Case study: a minibinder for a Streptomyces fibronectin type-III domain

The target was a fibronectin type-III domain-containing protein from Streptomyces, and the binder was a minibinder of 92 residues.

Target sequence: MVATEQDTTPSVPTPDGSPVDVTASAGKDVVGLSWNIVPDATGYQVYRWNPDTHAYEKLAATTQTSYADTGAPPATTHHYWVTARYADGTESAPGADYAILTP

Starting binder sequence: HFHNRFHRKYAELILENEELRKFLEEYGAEYDEDSDTYIIDIDPEQNDYLAIGLHLKNGKPKFWAFDKKTKDLKAGSAEEIIEWLRKILKRR

Co-folded model of the target and the binder:
């Protein structure tokens, strides 16, 4: 709908919501993430909480609705955000979940 | 009980799905207690395995599978997971 508006931004409506059903699952040496597709998203940004900096930091970008975090340290809880990204460069609010990795 | 509060174990629910149970038996999957997943070892010397697990979100089961070699992950229904895994196994 909005592709015909020249330089009058933002002509694309702000996305309504975050990715839903963000699910973090602990595996052998991985945290597997998945979420539902967000309409009109061009991709997704995955963040992981860093307790040393007290911030969610960018971990990866993907065009798929899943991601495997193979770099998460064991024996701790990992918190994640997933946001949708759009063609105009906007980013949705995050969906969130956590997983507990055992030693 | 405290295990259910902090470290949920979902592997028994995987076996309640008949198609997944038969699939796991067909490929000799072994339960890994530490990760609460089933593992199909393709080549242990190369650390080449597939993992199958379950997560409950808001009471809804979500199955997932992970290919250690490619680091690809698939989540969805049991049928979707089995289809994905069969494609991988045919290529190996």
């Amino acid at each position: 709908m909005v592709a015909t508006e020249q330089d009058t931004t933002p002509s694309v409506p702000t996305p309504d919501g975050s990715p839903v059903d963000v699910t973090a699952s602990a595996g052998k040496d991985v945290v597997g993430l998945s979420w539902n597709i967000v309409p009109d998203a061009t991709g997704y940004q995955v963040y992981r909480w860093n307790p040393d900096t007290h911030a969610y930091e960018k971990l990866a970008a993907t065009t798929q609705t899943s991601y495997a975090d193979t770099g998460a340290p064991p024996a701790t809880t990992h918190h994640y955000w997933v946001t949708a990204r759009y063609a105009d460069g906007t980013e949705s609010a995050p969906g969130a979940d956590y997983a507990i990795l055992t030693p | 009980h405290f295990h259910n509060r902090f470290h949920r174990k979902y592997a028994e629910l995987i076996l309640e799905n008949e198609e997944l149970r038969k699939f796991l038996e067909e490929y000799g999957a072994e339960y890994d207690e530490d990760s609460d997943t089933y593992i199909i070892d393709i080549d242990p010397e190369q650390n080449d395995y597939l993992a199958i697990g379950l997560h409950l979100k808001n009471g809804k089961p979500k199955f997932w599978a992970f290919d250690k070699k490619t680091k690809d992950l698939k989540a969805g229904s049991a049928e979707e997971i089995i289809e994905w895994l069969r494609k991988i196994l045919k290529r190996r």

Every verdict on binding in this account was computed from a modeled interface, and the structures were modeled too; nothing was measured.

The first design carried two edits, H55->F in strand 3 and I88->V in helix 3. What this pair did to binding, relative to the starting binder, was to improve it, by prediction. In the start, the binder's H55 lay against the target's T23 and hydrogen-bonded to the backbone of A24. F55 gave up that hydrogen bond but reached a wider patch: T23, A24, S25, G32, L33 and S34. Residue 88 had no steady target contact before or after. Elsewhere, the binder's K62 lost its contacts with D21 and T23, while the backbone of L54 gained a hydrogen bond to S25. A likely reason for the gain is that a larger, nonpolar ring suited this patch around L33, though the two edits were not separated. Both were carried forward, and this design became the template, the best so far, against which the next was compared.

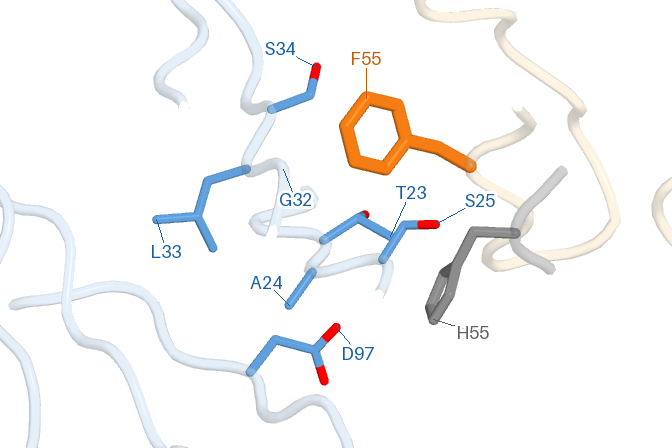
H55->F, with the old side chain in gray, the new one in orange and target residues T23, A24, S25, G32, L33, S34 and D97 in blue. Here and below, any dashes link polar atoms that lie close in one sampled model; only those that persist from model to model count as bonds in the text.

The next design changed W64->N in strand 4 and A75->T in strand 5. The modeling suggested that this pair, versus the template, greatly loosened binding to the target. In the template, the binder's W64 rested on S25 and G27 of the target and also hydrogen-bonded to S25, while A75 only grazed S34 and S66. The variant's placement on the target could not be predicted with confidence, so its new contacts cannot be read. Asparagine is much smaller than tryptophan and has no aromatic ring, so lost contact surface at position 64 may have contributed. The share due to A75->T is unknown. Neither edit was kept.

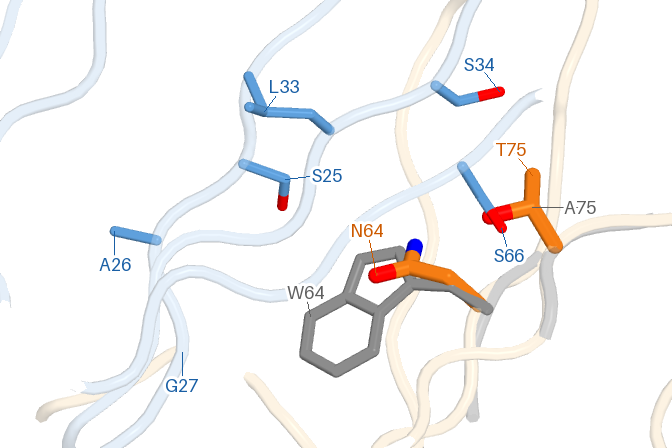
W64->N and A75->T, with the variant laid onto the earlier design's pose, near target residues S25, A26, G27, L33, S34 and S66.

A single edit followed: F66->D, in strand 4. Put simply, it was predicted to make the binder stick to the target less tightly. The template's F66 lay against V30, A68 and T70 of the target. In the variant, D66 hydrogen-bonded to S25 instead, and the binder as a whole sat differently on the target. Because this edit was made alone, the loss can be assigned to it. The probable reason is that a small, charged side chain could not replace a nonpolar ring beside V30 and A68. The template kept F66.

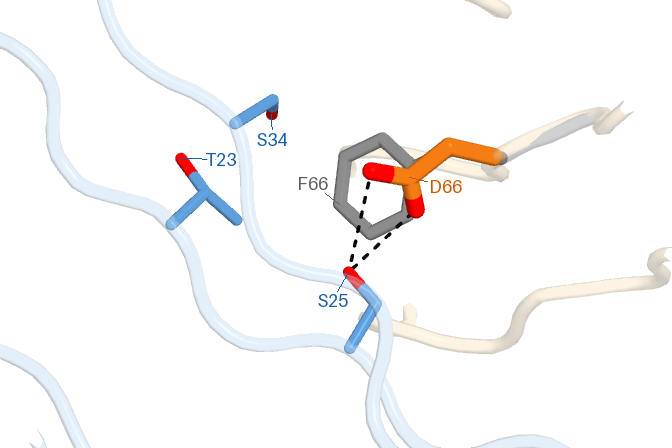
F66->D, with the old binder laid onto the new pose, near target residues T23, S25 and S34.

The design after that paired D34->F, in a loop, with F55->Y, in strand 3. According to the prediction, the two together made the binder much worse at holding the target. D34 had only slight contact with the target's T102, whereas F55 covered the patch from T23 to S25 and from G32 to S34. No trustworthy arrangement of the variant on the target emerged, so neither new side chain can be assigned contacts. Tyrosine is phenylalanine with an added hydroxyl, and that polar group may have been unwelcome near L33, but D34->F could equally have done the harm. Both edits were dropped.

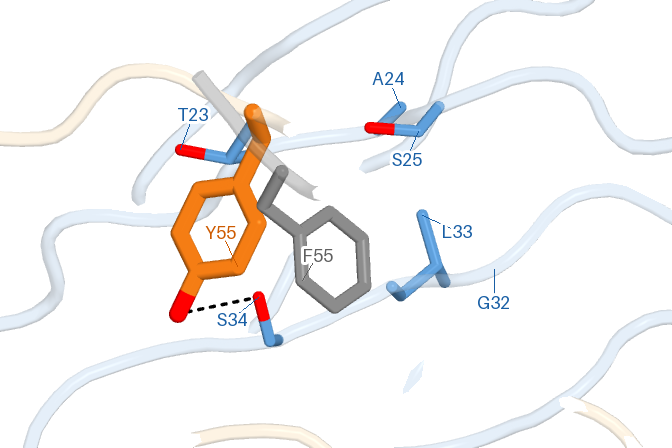
F55->Y near target residues T23, A24, S25, G32, L33 and S34.

Three edits came together next: S35->I in a loop, F55->L in strand 3 and K62->Y in strand 4. What this variant did to predicted binding, relative to the template, was to reduce it sharply. The template's S35 lay against G27 and K28, F55 covered its patch around L33, and K62 hydrogen-bonded to S34. The model was unsure how the variant would sit, so the fate of each contact is unknown. Leucine is nonpolar like phenylalanine but lacks the flat aromatic ring, which may have mattered at position 55. The changes at 35 and 62 were just as much under suspicion, and none of the three was retained.

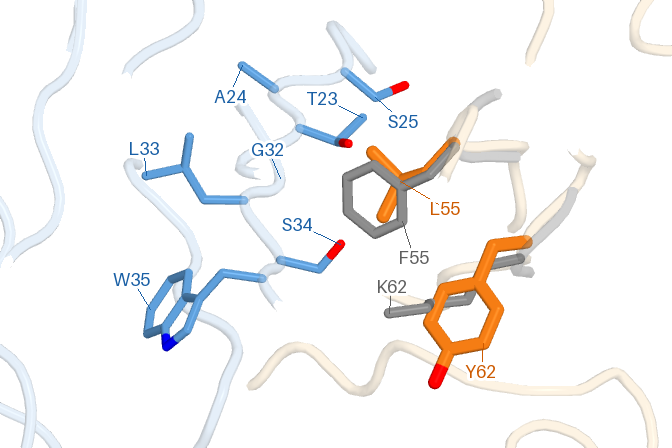
F55->L and K62->Y near target residues T23, A24, S25, G32, L33, S34 and W35.

A75->V, in strand 5, was then tried by itself. The modeled complex suggested that it did not appreciably change binding to the target, compared with the template. The small side chain of A75 had made only marginal contact with S34 and S66. V75 rested more firmly on S34, and the binder's neighboring L73 gained contact with Y67. The added contact was modest, and it brought no predicted benefit. The template stayed as it was, with A75.

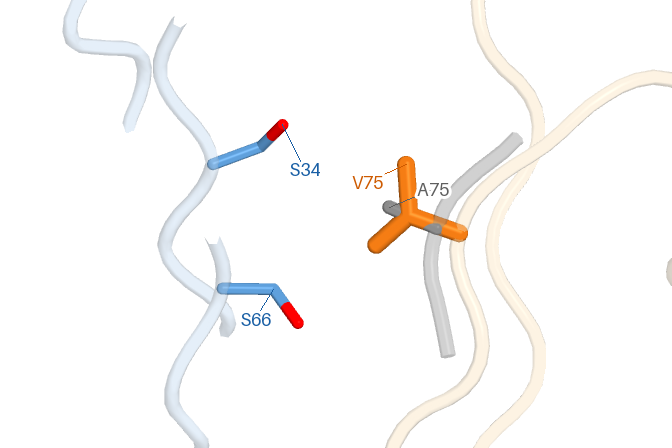
A75->V near target residues S34 and S66.

Another lone edit was Y38->F, in strand 2. Put simply, this change was predicted to make the binder stick to the target much more tightly. Yet neither Y38 nor F38 had a steady contact with the target, and the only listed difference at the interface was a loss: the binder's N58 no longer hydrogen-bonded to D21. The contacts therefore do not explain the gain. The edit removed one hydroxyl group, and an effect within the binder itself is possible but not shown. F38 was carried forward in a new template, alongside F55 and V88.

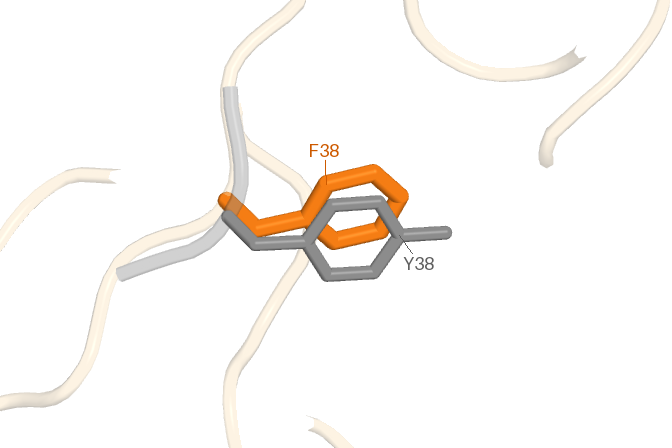
Y38->F, with no target residue close enough to be drawn.

Three more edits were then combined: Y10->M in helix 1, L73->F in strand 5 and A78->P in helix 3. According to the prediction, they made the binder worse at holding the target. Y10 had lightly touched S25, and M10 made no steady contact. At position 73, leucine had rested on A68 alone, while phenylalanine spread over G32, S66, Y67 and A68. Residue 78 had no steady target contact in either form. The larger ring at 73 thus gained contacts in a design that lost predicted binding overall, and the contacts do not show which edit was responsible. All three were set aside.

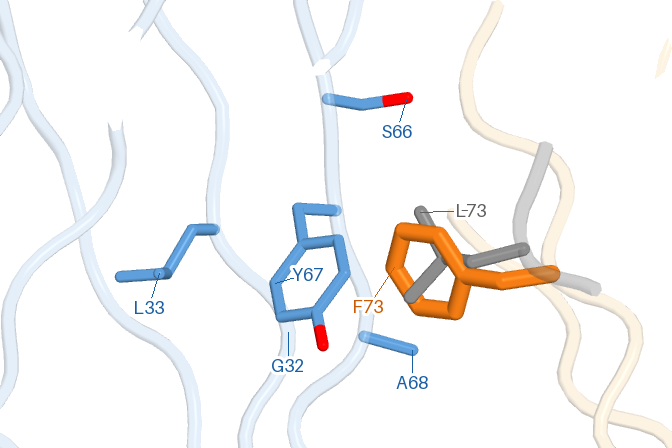
L73->F near target residues G32, L33, S66, Y67 and A68.

The following design held Y49->Q in strand 3, F66->L in strand 4 and K68->R in a loop. What the variant did to binding, relative to the template, was to reduce it by a large margin, as modeled. Y49 had rested on K28 and hydrogen-bonded to D29, F66 had covered V30, A68 and T70, and K68 had formed a salt bridge with D29. The variant could not be placed reliably. K68->R preserved the positive charge, whereas the other two edits each removed an aromatic ring, so those two are the likelier culprits. That remains an inference, since the three were never separated, and the template was unchanged.

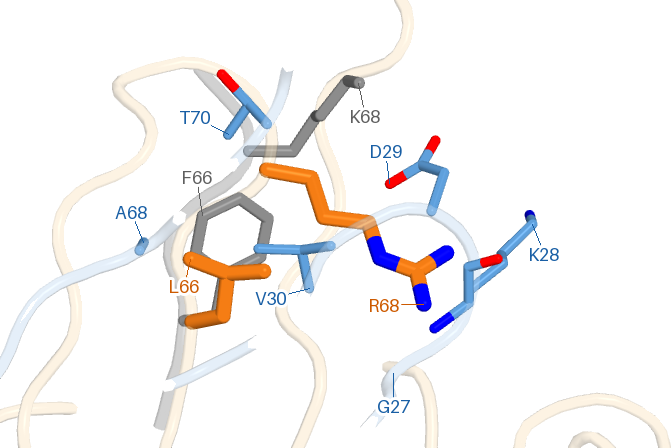
F66->L and K68->R, with the variant laid onto the earlier design's pose, near target residues G27, K28, D29, V30, A68 and T70.

Next came F55->H in strand 3, F66->L in strand 4 and L73->K in strand 5. The modeling suggested that these edits, versus the template, loosened binding to the target severely. All three replaced nonpolar side chains that touched the target: F55 around L33, F66 on V30, A68 and T70, and L73 on A68. How the new residues would meet the target was left unresolved. Putting a polar ring at 55 and a charge at 73 probably suited these surfaces poorly, although no single edit can be blamed. None was adopted.

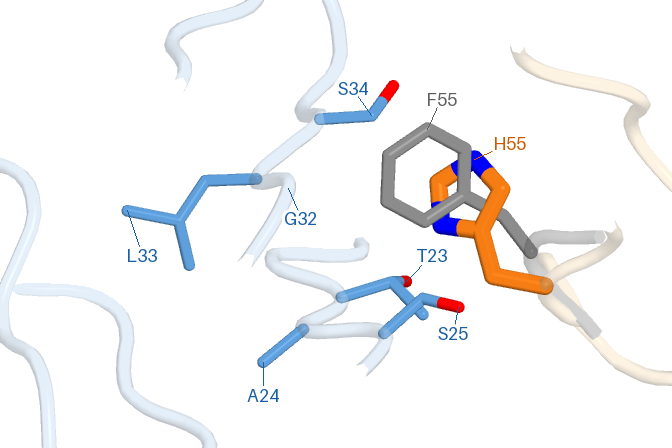
F55->H, with the variant laid onto the earlier design's pose, near target residues T23, A24, S25, G32, L33 and S34.

F55->H appeared again, this time with Y10->K in helix 1. Put simply, the pair was predicted to make the binder stick to the target far less tightly. Here the new contacts could be read. H55 still lay against T23, S25, G32 and L33 and hydrogen-bonded to S25 and S34, but it no longer rested on A24 or S34. Residue 10 made only faint contact with S25, whether tyrosine or lysine. Two new hydrogen bonds evidently did not rescue the design, perhaps because the smaller, more polar ring filled the patch less well. Y10->K was not tested apart from it, and both edits were discarded.

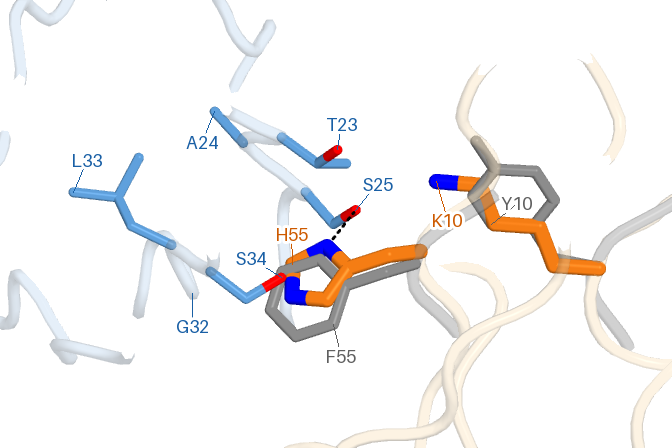
F55->H and Y10->K near target residues T23, A24, S25, G32, L33 and S34.

The design that followed joined F55->Y in strand 3 to K68->E in a loop. According to the prediction, the combination left the binder much worse at holding the target. The template's F55 covered its broad patch, and K68 formed a salt bridge with D29. The variant had no dependable modeled position, so its contacts are unknown. Glutamate reversed the charge facing D29, which would be expected to turn attraction into repulsion. Even so, F55->Y was present too, and the loss cannot be divided between them. The template kept F55 and K68.

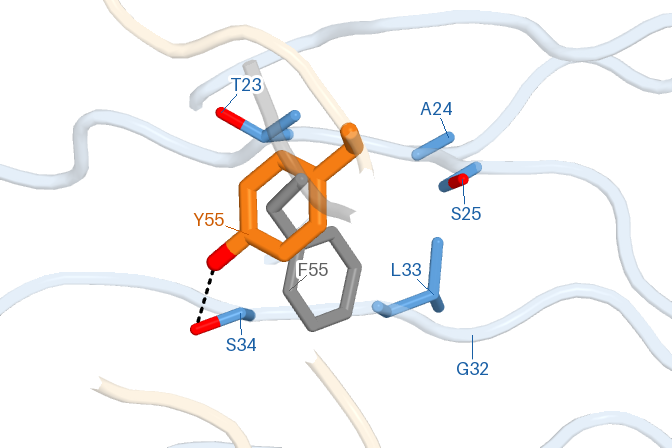
F55->Y near target residues T23, A24, S25, G32, L33 and S34.

Then F55->H and K57->R, both in strand 3, were joined by K71->L in strand 5. What this variant did to binding, relative to the template, was to cut it heavily, by prediction. H55 rested only on T23 and S25, losing the rest of its patch. K57 had hydrogen-bonded to the backbone of V22 and lain against T23; R57 instead formed salt bridges with D21 and D97. K71 had rested on T70, and L71 made only slight contact with A68 and T70. The backbone hydrogen bond from L54 to S25 also disappeared. The extra salt bridges apparently did not make up for what was lost, most visibly around position 55. None of the three edits went forward.

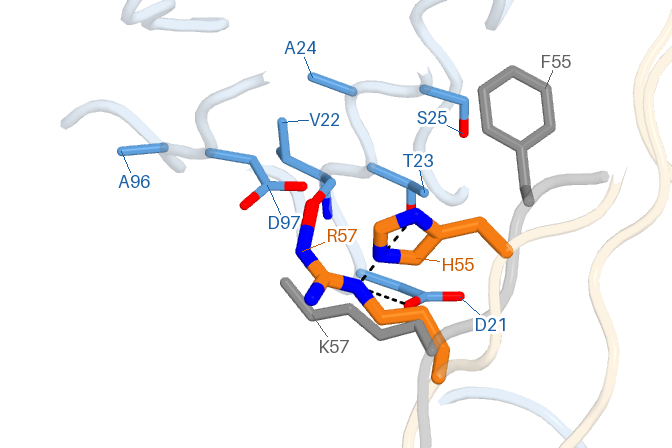
F55->H and K57->R near target residues D21, V22, T23, A24, S25, A96 and D97.

Another group comprised I39->L in strand 2 with F55->Y and L56->Y in strand 3. The modeling suggested that, versus the template, it loosened binding to the target by a wide margin. I39 had only brushed K28 and L56 had only brushed T23, while F55 was a major contact. The variant's pose was too uncertain to interpret. As F55 had the most contact to lose, its added hydroxyl is a reasonable suspect, but the companion edits leave this unproven. The template was again unchanged.

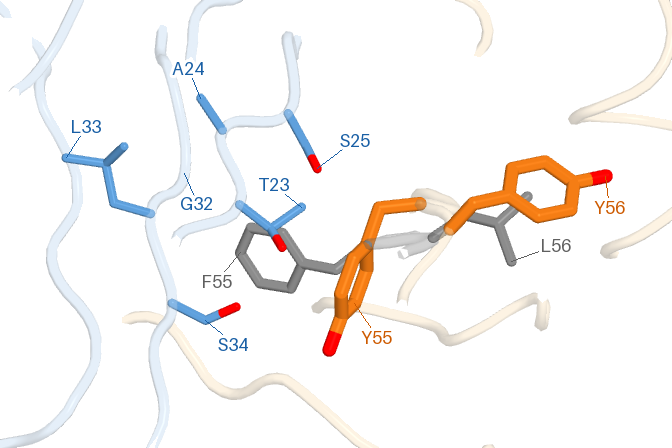
F55->Y and L56->Y near target residues T23, A24, S25, G32, L33 and S34.

K62->Q in strand 4 and L73->T in strand 5 were tried together. Put simply, they were predicted to make this binder stick to the target much less tightly. K62 had hydrogen-bonded to S34, and L73 had rested on A68. No firm prediction of the variant's position was obtained. Glutamine lacks lysine's positive charge and threonine is smaller and more polar than leucine, so either edit could have weakened its site. Both were rejected.

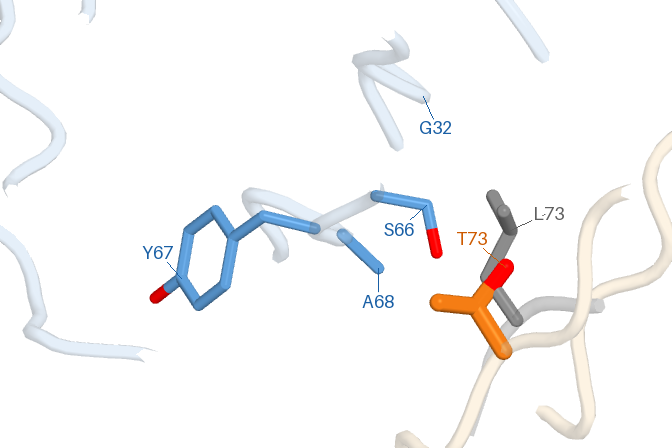
L73->T near target residues G32, S66, Y67 and A68.

The next design combined L13->I in helix 1, N47->D in strand 3 and P61->A in strand 4. According to the prediction, these edits made the binder better at holding the target. Residues 13 and 61 had no steady target contact before or after. N47 had slightly touched D29, and D47 placed a second negative charge close to it, which on its own would be expected to repel. Elsewhere, the binder's K57 gained contact with D97. The contacts do not settle where the improvement came from, and it should not be credited to D47. All three edits were carried forward into a new template.

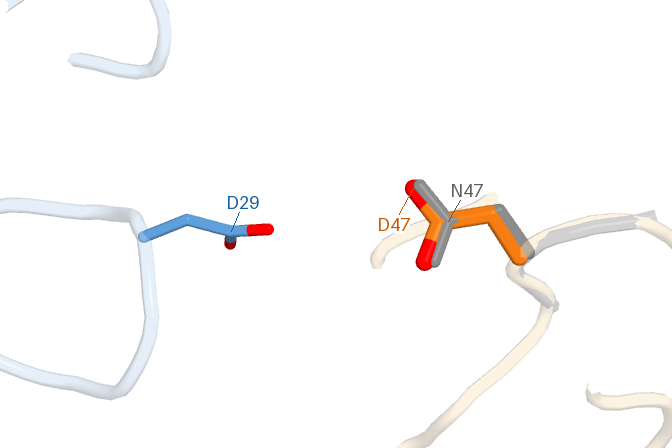
N47->D near target residue D29.

Last came L54->T in strand 3 with F66->R in strand 4. What the pair did to predicted binding, relative to the template, was to reduce it greatly. The backbone of L54 had hydrogen-bonded to S25, and F66 had covered V30, A68 and T70. The variant did not yield a pose that could be relied on. Arginine put a positive charge where a nonpolar ring had been, a probable mismatch with V30 and A68, though L54->T may have contributed. Neither edit was kept.

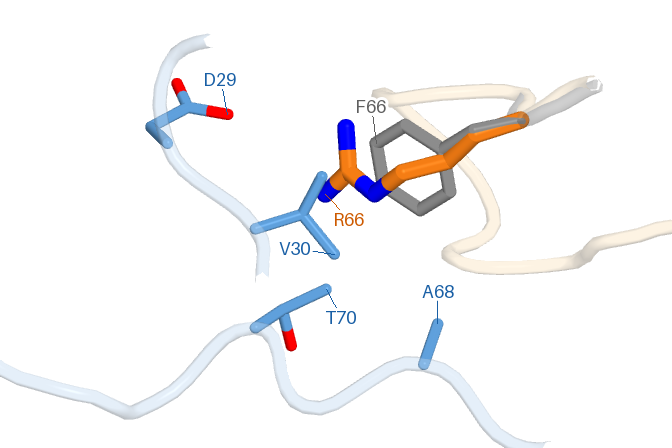
F66->R, with the variant laid onto the earlier design's pose, near target residues D29, V30, A68 and T70.

The overall best was therefore the design that introduced I13, D47 and A61, which also carried F38, F55 and V88. Its binding was predicted to be far better than that of the starting binder.

Final binder sequence: HFHNRFHRKYAEIILENEELRKFLEEYGAEYDEDSDTFIIDIDPEQDDYLAIGLFLKNGKAKFWAFDKKTKDLKAGSAEEIIEWLRKVLKRR

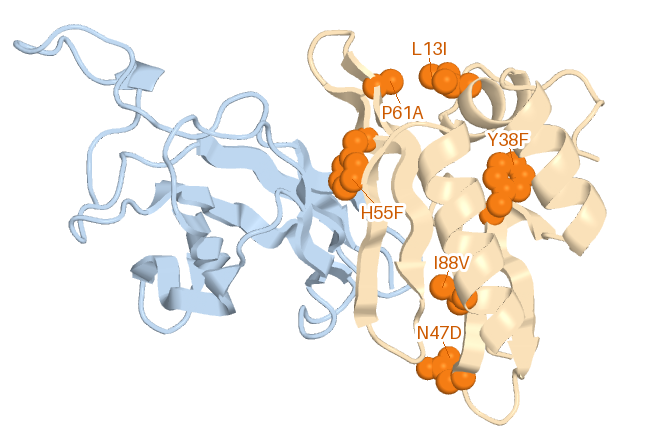
The whole final complex, with the target in pale blue, the binder in pale orange and the side chains that differ from the start as orange spheres.

For this target, the predictions favor a binder built around nonpolar aromatic contacts, framed by positive charges. Position 55 is the clearest case. Phenylalanine there covered T23, A24, S25, G32, L33 and S34, and every design that replaced it with tyrosine, histidine or leucine was predicted to be much worse. Each of those designs held other edits as well, so the pattern is consistent but not isolated.

Position 66 also favors phenylalanine, against V30, A68 and T70. Aspartate was worse there when tested alone, and the designs with leucine or arginine, each with companions, fared badly too. W64, beside S25 and G27, and Y49, beside K28 and D29, look worth keeping, though each was changed only in company. At 73, leucine on A68 is the safest choice: phenylalanine, lysine and threonine all appeared in losing combinations.

The target's acidic residues call for lysines. In the final model K57 paired with D97, K60 with D21 and K68 with D29, while K62 hydrogen-bonded to S34. A negative charge at 68 is best avoided. D47 was tolerated near D29 within a better design, which is not a reason to add more acid there. Position 75 appears permissive, since alanine and valine were predicted to perform alike.

Finally, contacts are not the whole story. Y38->F, made alone and away from the target, brought a large predicted gain, while several edits that added contacts or hydrogen bonds sat in designs that lost. The predictions favor keeping F55 and F66 intact, keeping lysines opposite the acidic residues, and testing changes away from the interface one at a time.